# Seminar: Redesigning an Antibody Fv Against the Membrane Protein YjjP

Our target was the inner membrane protein YjjP from Gammaproteobacteria; the stretch modelled here may be only one domain of it.

Target sequence: MMMEQAYQRGVTRACVQTALLLLQHGAESTVVVQMAQRLGIALGVESVECALTANAVVITTLSNQHCITTVRKIPIKASICKW

The binder was an antibody Fv, a heavy-chain variable domain paired with a light-chain one. Residues are numbered sequentially along each chain shown.

Starting design: VH: QVQLQESGPGLVKPSETLSLTCTVSGGSMFSLDQAWGWIRQPPGKGLEWIGSIFYRGGTRYNPSLKSRVTISVDTSKNQFSLKMNSMTAADTAVYYCARSVVLLNIGGRPLVFTLFDYWGQGTLVTVSS VL: QSALTQPPSVSGAPGQRVAISCTGSSANIDDDNYVHWYQQLPRTAPKLLIYGSSIRASGVPDRFSGSQSGTSASLVITGLQPEDEADYFCQSIDYNLRAHVFGTGTKVTVL

Everything reported here, structures and outcomes alike, came from computer prediction; nothing was measured in the laboratory.

The site was mostly helical. One helical face offered Tyr7, Val11, Thr18, Leu21 and Leu22, and another offered Val31, Met35, Arg38, Leu39 and Ile41. The flexible first residues, Met1 to Glu4, lay at one edge, and Gly44 to Glu46 at another.

In the starting model, heavy-chain Leu32 and Phe54 met target Tyr7, while the third heavy-chain loop laid Val102, Leu104, Ile106, Pro110 and Val112 along the greasy helices. The light chain worked around target Arg38: Asp30 formed a salt bridge with it, and Tyr95 and Arg98 covered neighbouring Ile41. Each candidate below was compared with the running best, which at first was this starting design.

## Candidate 1: heavy-chain Tyr55 to Glu

Following heavy-chain Tyr55 to Glu, the binder was predicted to bind the target more weakly, so the starting design stayed the running best. Tyr55, in the second heavy-chain loop, had only grazed target Tyr7, and Glu55 found no lasting partner. A charged side chain with no ring was probably a poorer neighbour for that tyrosine.

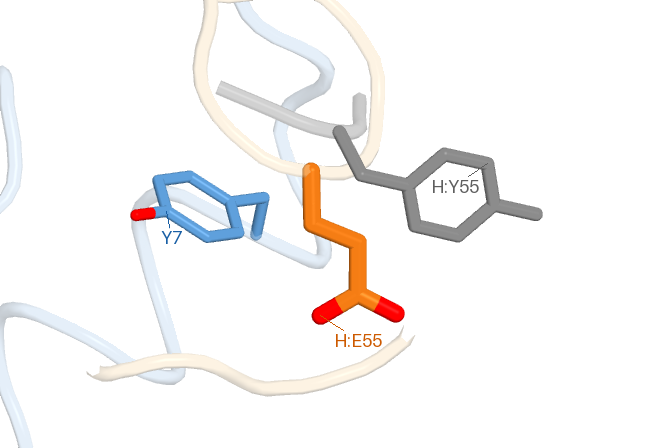
Close-up of heavy-chain Tyr55 to Glu near target Tyr7, with the old side chain in gray, the new one in orange and the target's residue in blue. Dashes in these pictures mark polar contacts in a single prediction; some don't hold up in repeat predictions, and the text doesn't count them.

## Candidate 2: heavy-chain Arg56 to Gly

Seemingly, the heavy-chain Arg56 to Gly variant had a higher predicted affinity than the running best, and it took over that role. Arg56, one position along the same loop, had lain against target Glu4 and paired with it backbone to backbone. Gly56 gave up the side-chain contact but kept the backbone bond. Nearby, Tyr55 now packed on target Tyr7, and Leu32 reached Leu43. Arg60 gained a hydrogen bond to the backbone of Ile41 but lost one to Gly44, and Leu104 let go of Thr18. Removing a bulky side chain may have let the neighbours settle closer.

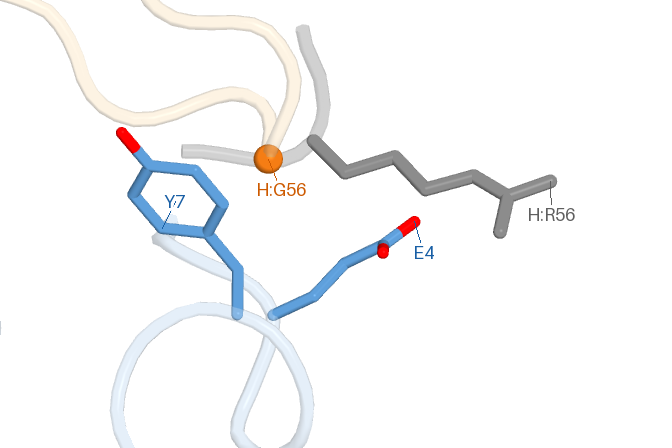
Close-up of heavy-chain Arg56 to Gly, with target residues Glu4 and Tyr7.

## Candidate 3: heavy-chain Gly58 to Arg

The target was modelled with the heavy-chain Gly58 to Arg variant, which was predicted to associate less readily than the running best; the mutation was dropped. Gly58 had only brushed the target's first three methionines. Arg58 did far more: its side chain hydrogen-bonded to the backbone of Gly44 and to Asn64, and it rested on Val45 and Glu46. These added contacts do not explain the weaker prediction. Perhaps placing so large a side chain there cost more than it returned.

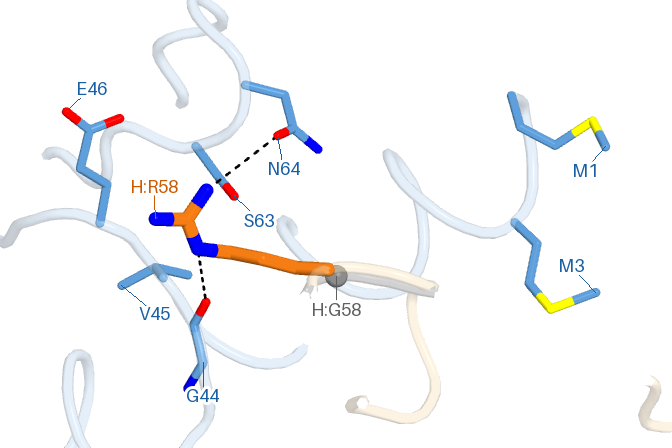
Close-up of heavy-chain Gly58 to Arg, with target residues Met1, Met3, Gly44, Val45, Glu46, Ser63 and Asn64.

## Candidate 4: heavy-chain Asp33 to Asn

With heavy-chain Asp33 to Asn on board, the binder's engagement with the target would likely be preserved, according to the prediction. The running best stayed as it was. Asp33, in the first heavy-chain loop, touched target Leu43 only lightly, and Asn33 did the same. The two side chains are close in size, and the negative charge seemingly had no important partner here.

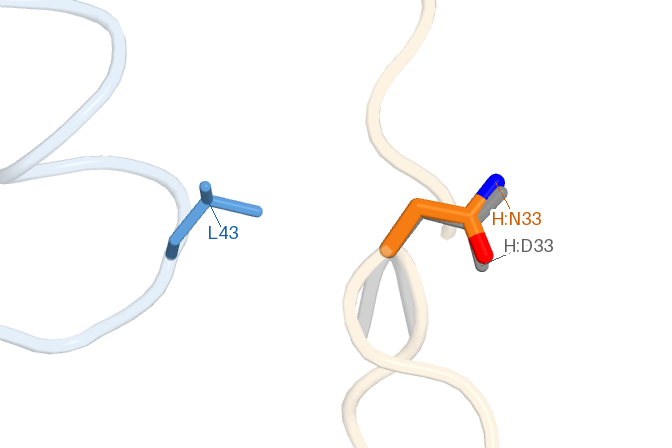
Close-up of heavy-chain Asp33 to Asn beside target Leu43.

## Candidate 5: light-chain Tyr95 to Phe

It was light-chain Tyr95 to Phe whose consequences were examined next, and predicted binding held; the running best was kept. In the third light-chain loop, Tyr95 lay against target Arg38 and Ile41, and Phe95 covered the same pair. The two differ only by a hydroxyl, so the ring probably did most of the work.

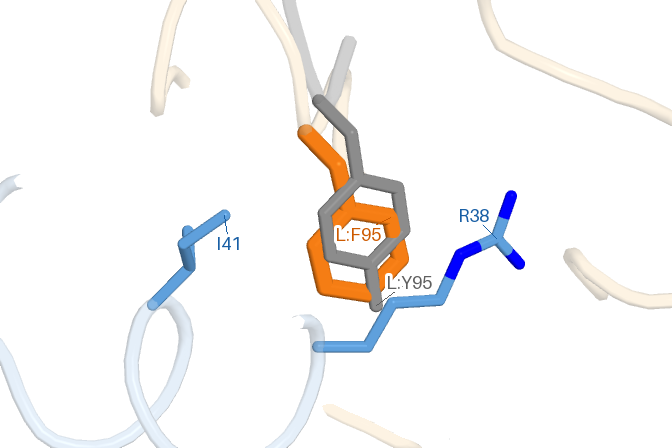
Close-up of light-chain Tyr95 to Phe, with target residues Arg38 and Ile41.

## Candidate 6: heavy-chain Tyr55 to Glu with Gly58 to Arg

Following heavy-chain Tyr55 to Glu and Gly58 to Arg together, the binder was predicted to bind the target much more weakly, and the running best stood. Glu55 still lay against target Tyr7, and Arg58 rested on Gly44 and Glu46. Between them, however, Gly56 lost its backbone bond to Glu4. Two charged, bulky side chains may have disturbed the loop. Each mutation had looked unfavorable alone, the first of them in the starting design, but this pairing cannot divide the blame.

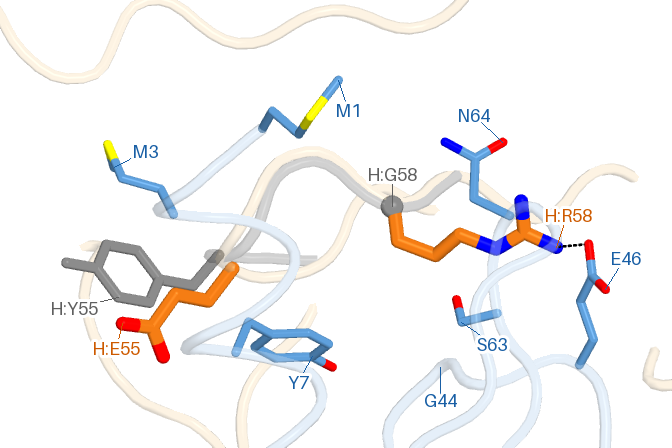
Close-up of heavy-chain Tyr55 to Glu and Gly58 to Arg, with target residues Met1, Met3, Tyr7, Gly44, Glu46, Ser63 and Asn64.

## Candidate 7: heavy-chain Phe54 to Asp

Seemingly, the heavy-chain Phe54 to Asp variant had a far lower predicted affinity than the running best, which was retained. Phe54, in the second heavy-chain loop, had covered target Tyr7, Leu43 and Gly44. For the variant, the model settled on no dependable placement, so its new contacts cannot be read. A small, charged acid is a poor substitute for an aromatic ring on a largely greasy patch, which is the likely reason.

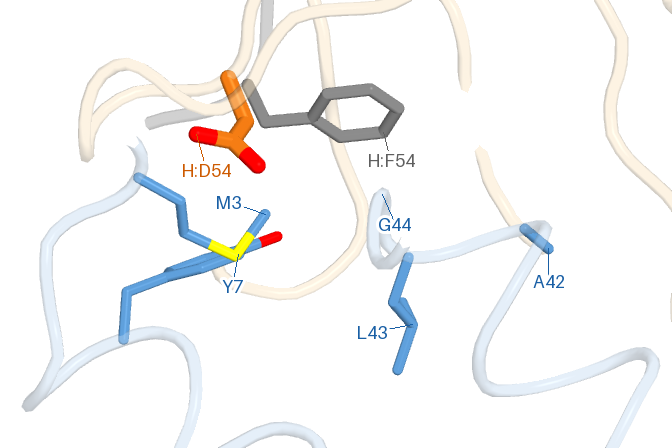
Close-up of heavy-chain Phe54 to Asp, the variant laid onto the earlier design's pose, with target residues Met3, Tyr7, Ala42, Leu43 and Gly44.

## Candidate 8: heavy-chain Leu32 to Asn

The target was modelled with the heavy-chain Leu32 to Asn variant, which was predicted to associate much less readily than the running best, so nothing was carried forward. Leu32, in the first heavy-chain loop, had packed on target Tyr7 and Leu43 while its backbone hydrogen-bonded to Tyr7. Again the model gave no trustworthy arrangement for the variant. Asn is polar where Leu was greasy, and that probably suited these neighbours badly.

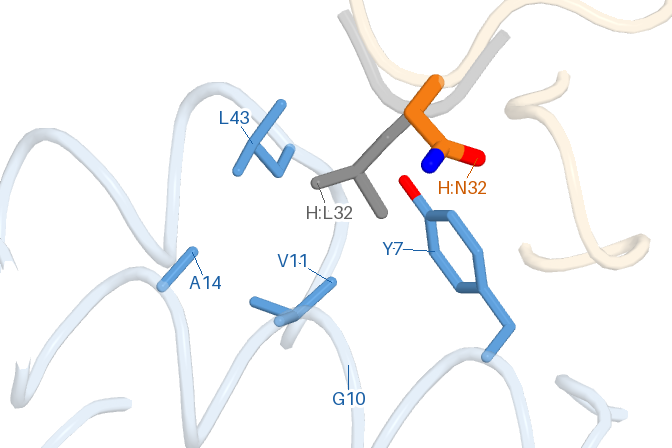
Close-up of heavy-chain Leu32 to Asn, with target residues Tyr7, Gly10, Val11, Ala14 and Leu43.

## Candidate 9: heavy-chain Leu111 to Phe with light-chain Asp32 to Arg

With heavy-chain Leu111 to Phe and light-chain Asp32 to Arg on board, engagement with the target would likely be enhanced, according to the prediction, and the pair became the running best. Position 111, in the third heavy-chain loop, grazed target Met35 before and after. In the first light-chain loop, Arg32 kept the backbone bond to target Arg38 and added packing on Val31. Elsewhere, Leu104 regained Thr18 but left Leu39, Pro110 left Val31, and Val112 left Arg38. The longer light-chain side chain may have helped by reaching further, but the two mutations were not separated.

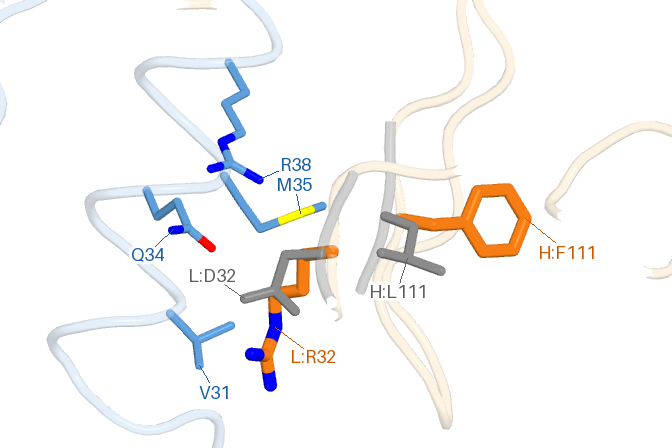
Close-up of light-chain Asp32 to Arg and heavy-chain Leu111 to Phe, with target residues Val31, Gln34, Met35 and Arg38.

## Candidate 10: heavy-chain Leu32 to Phe with Gly57 to Leu

It was heavy-chain Leu32 to Phe, joined by Gly57 to Leu, whose consequences came next: predicted binding worsened, and the running best was kept. Leu32 had packed on target Tyr7, Val11 and Leu43; Phe32 kept only Tyr7 and lost the backbone bond there. Leu57 gained packing on Tyr7, Gln8 and Gly44, plus a backbone bond to Asn64, and Tyr55 gained Met3. Meanwhile Phe54 left Tyr7 and Gly56 lost its bond to Glu4. The added bulk may have pushed established contacts aside, though neither mutation can be blamed alone.

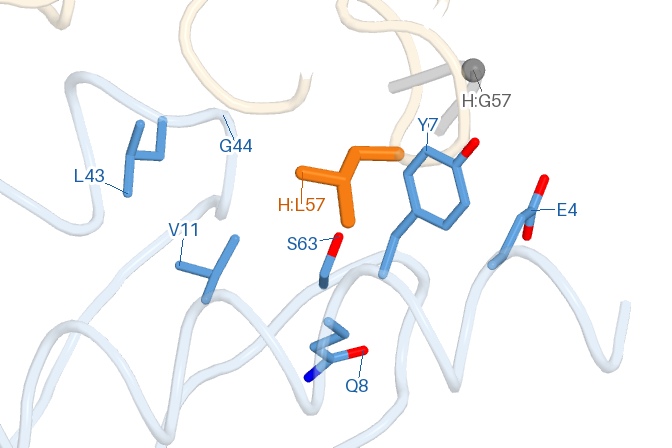
Close-up of heavy-chain Gly57 to Leu, the old binder laid onto the new pose, with target residues Glu4, Tyr7, Gln8, Val11, Leu43, Gly44 and Ser63.

## Candidate 11: light-chain Arg98 to Lys

Following light-chain Arg98 to Lys, the binder was predicted to bind the target as strongly as before, and the running best was unchanged. From the third light-chain loop, both side chains packed on target Ile41 and hydrogen-bonded to the backbone of Glu46; only Arg98 also packed on Glu46. Both are long and positively charged, which probably explains the easy exchange.

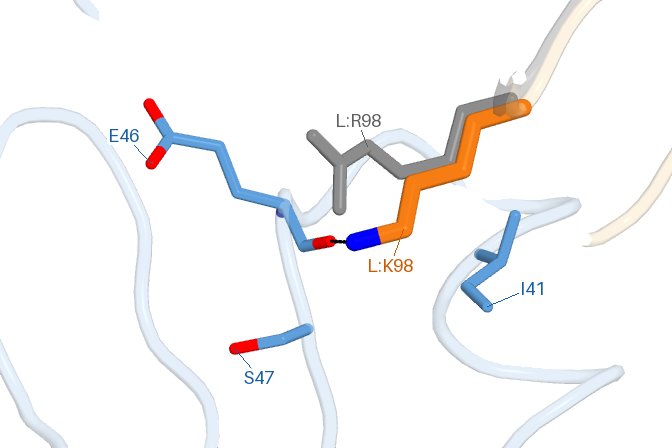
Close-up of light-chain Arg98 to Lys, with target residues Ile41, Glu46 and Ser47.

## Candidate 12: heavy-chain Phe54 to Leu with light-chain Arg32 to Ile

Seemingly, the variant carrying heavy-chain Phe54 to Leu and light-chain Arg32 to Ile had a far lower predicted affinity than the running best, which stayed in place. Leu54 still met target Tyr7 and Leu43 but lost Gly44. Ile32 packed on Gln34, Met35 and Arg38, giving up Val31 and the backbone bond to Arg38. Further off, Arg60 left Ile41, Leu104 left Thr18, and Ile106 left Leu22. Losing the ring at position 54 may have mattered, but the pair leaves each share unknown.

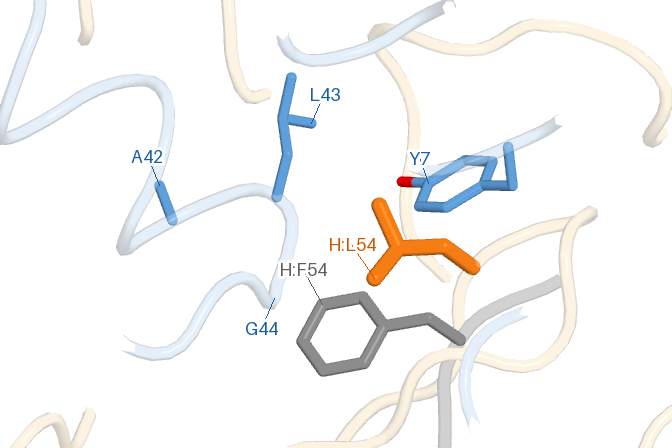
Close-up of heavy-chain Phe54 to Leu, with target residues Tyr7, Ala42, Leu43 and Gly44.

## Candidate 13: light-chain Arg32 to Met

The target was modelled with the light-chain Arg32 to Met variant, which was predicted to associate as readily as the running best; no change was carried forward. Met32 kept Val31, added Gln34 and Met35, and lost the backbone bond to Arg38. Both side chains are long and flexible, so reach may matter more here than charge.

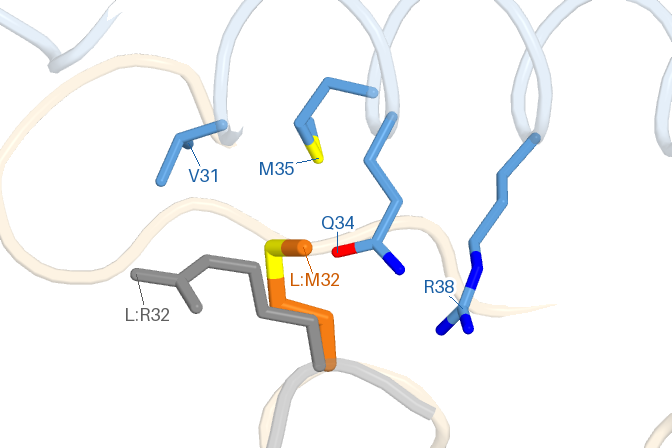
Close-up of light-chain Arg32 to Met, with target residues Val31, Gln34, Met35 and Arg38.

## Candidate 14: heavy-chain Gly56 to Lys with Ile106 to Trp

With heavy-chain Gly56 to Lys and Ile106 to Trp on board, engagement with the target would likely be impaired, according to the prediction, so the running best remained. Lys56 kept the backbone bond to Glu4 and packed on Glu4 and Tyr7. Trp106, in the third heavy-chain loop, covered the same Leu21, Leu22 and His25 as Ile106. Pro110 gained Val31, but Tyr55 left Tyr7 and Leu32 left Leu43. Bulk returning at position 56 may have crowded its neighbours; the Trp's share is unknown.

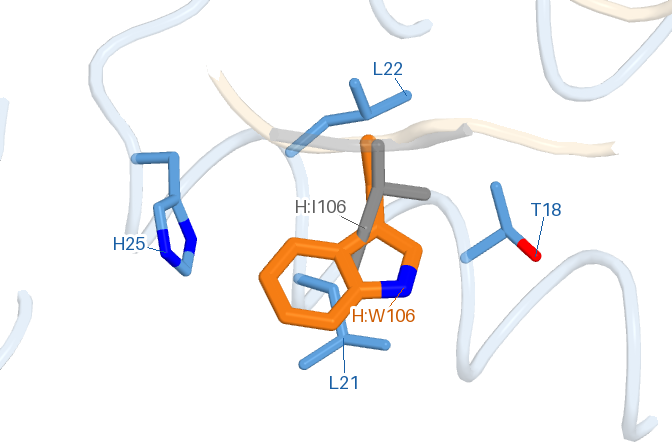
Close-up of heavy-chain Ile106 to Trp, with target residues Thr18, Leu21, Leu22 and His25.

## Candidate 15: heavy-chain Val102 to Trp

It was heavy-chain Val102 to Trp whose consequences came next, and predicted binding worsened greatly; the running best stood. Val102, early in the third heavy-chain loop, had packed on target Ala42 and Leu43. Trp102 kept Leu43 and swapped Ala42 for Leu39. Phe54 gained Ala42 and light-chain Arg32 gained Met35, but Leu32 lost both its backbone bond to Tyr7 and its packing on Leu43, and Arg60 left Ile41. The Trp was probably too large for this spot.

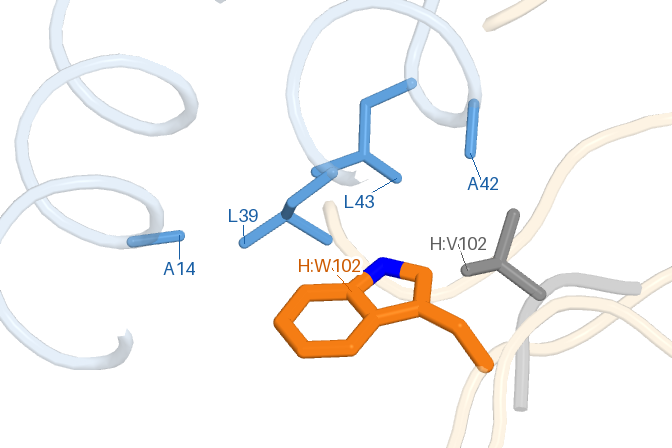
Close-up of heavy-chain Val102 to Trp, with target residues Ala14, Leu39, Ala42 and Leu43.

## Candidate 16: heavy-chain Phe111 to Glu

Following heavy-chain Phe111 to Glu, the binder was predicted to bind the target as strongly as before, and the running best was kept. Both side chains merely grazed target Met35, while Pro110 gained Val31. Even a change from aromatic to charged made little difference, presumably because this position sits at the fringe.

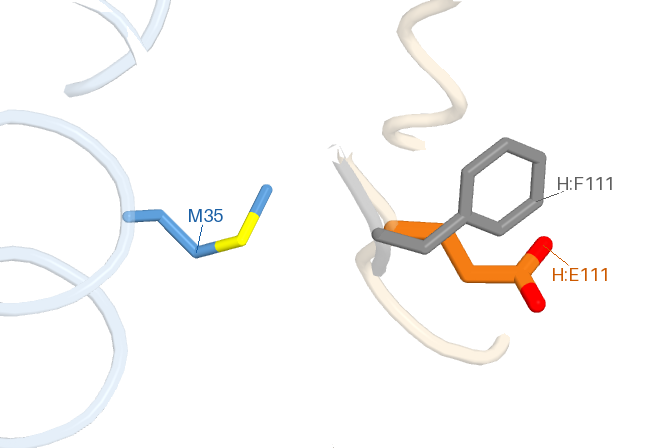
Close-up of heavy-chain Phe111 to Glu beside target Met35.

## Candidate 17: heavy-chain Thr59 to Ile

Seemingly, the heavy-chain Thr59 to Ile variant had a lower predicted affinity than the running best, so it was not adopted. Thr59, in the second heavy-chain loop, had only skimmed target Met1, whereas Ile59 packed on it. The contacts do not explain the loss; extra grip on the target's first residue evidently did not help the prediction.

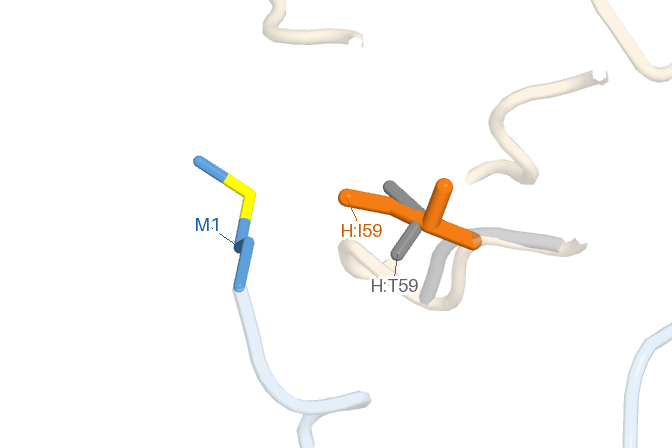
Close-up of heavy-chain Thr59 to Ile beside target Met1.

## The overall best

The best design was the one reached at candidate 9: the start plus heavy-chain Arg56 to Gly, heavy-chain Leu111 to Phe and light-chain Asp32 to Arg. It was predicted to bind far more strongly than the starting design.

Final design: VH: QVQLQESGPGLVKPSETLSLTCTVSGGSMFSLDQAWGWIRQPPGKGLEWIGSIFYGGGTRYNPSLKSRVTISVDTSKNQFSLKMNSMTAADTAVYYCARSVVLLNIGGRPFVFTLFDYWGQGTLVTVSS VL: QSALTQPPSVSGAPGQRVAISCTGSSANIDDRNYVHWYQQLPRTAPKLLIYGSSIRASGVPDRFSGSQSGTSASLVITGLQPEDEADYFCQSIDYNLRAHVFGTGTKVTVL

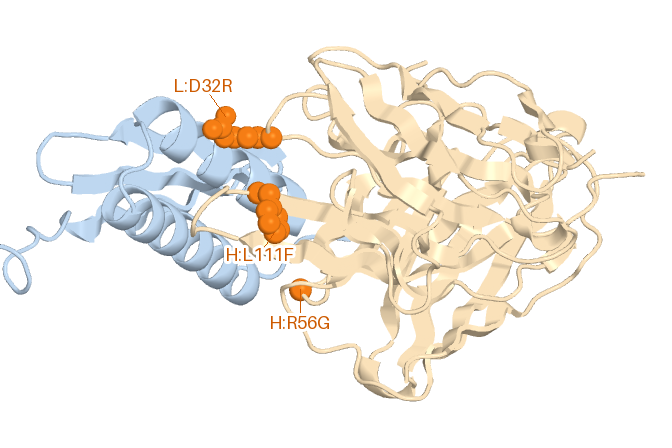
The whole final complex, with the target in pale blue, the binder in pale orange and the side chains that differ from the start as orange spheres.

## What this target wants from a binder

The predictions favored a greasy heavy-chain core. Around target Tyr7 and Leu43, they favored Leu at position 32 and Phe at 54: a polar or acidic replacement was severely unfavorable, and the other swaps there also lost, though in pairs. Tyr suited position 55 better than Glu. Val suited 102, where Trp was far worse.

The second heavy-chain loop called for restraint. Gly at 56 beat Arg, and Lys there lost in company with another mutation. Gly at 58 beat Arg, and Thr at 59 beat Ile. Gly57 also looks worth keeping, though its only test was a paired one. New contacts with the target's first residues or with Gly44 to Glu46 did not guarantee a better prediction.

On the light chain, the predictions favored a long side chain at 32, with Arg and Met equivalent; Ile remains unclear. They favored an aromatic ring at 95 and a long, positive side chain at 98. Heavy-chain positions 33 and 111 tolerated changes and offer freedom for other goals.

Heavy-chain Arg60, Leu104, Pro110 and Val112, and light-chain Asp30 with its salt bridge to target Arg38, also carry the modelled interface. None was mutated, so their importance is inferred from contacts alone. The advice, then, is to keep the greasy core, keep the second heavy-chain loop slim, and avoid judging a mutation by how many contacts it adds.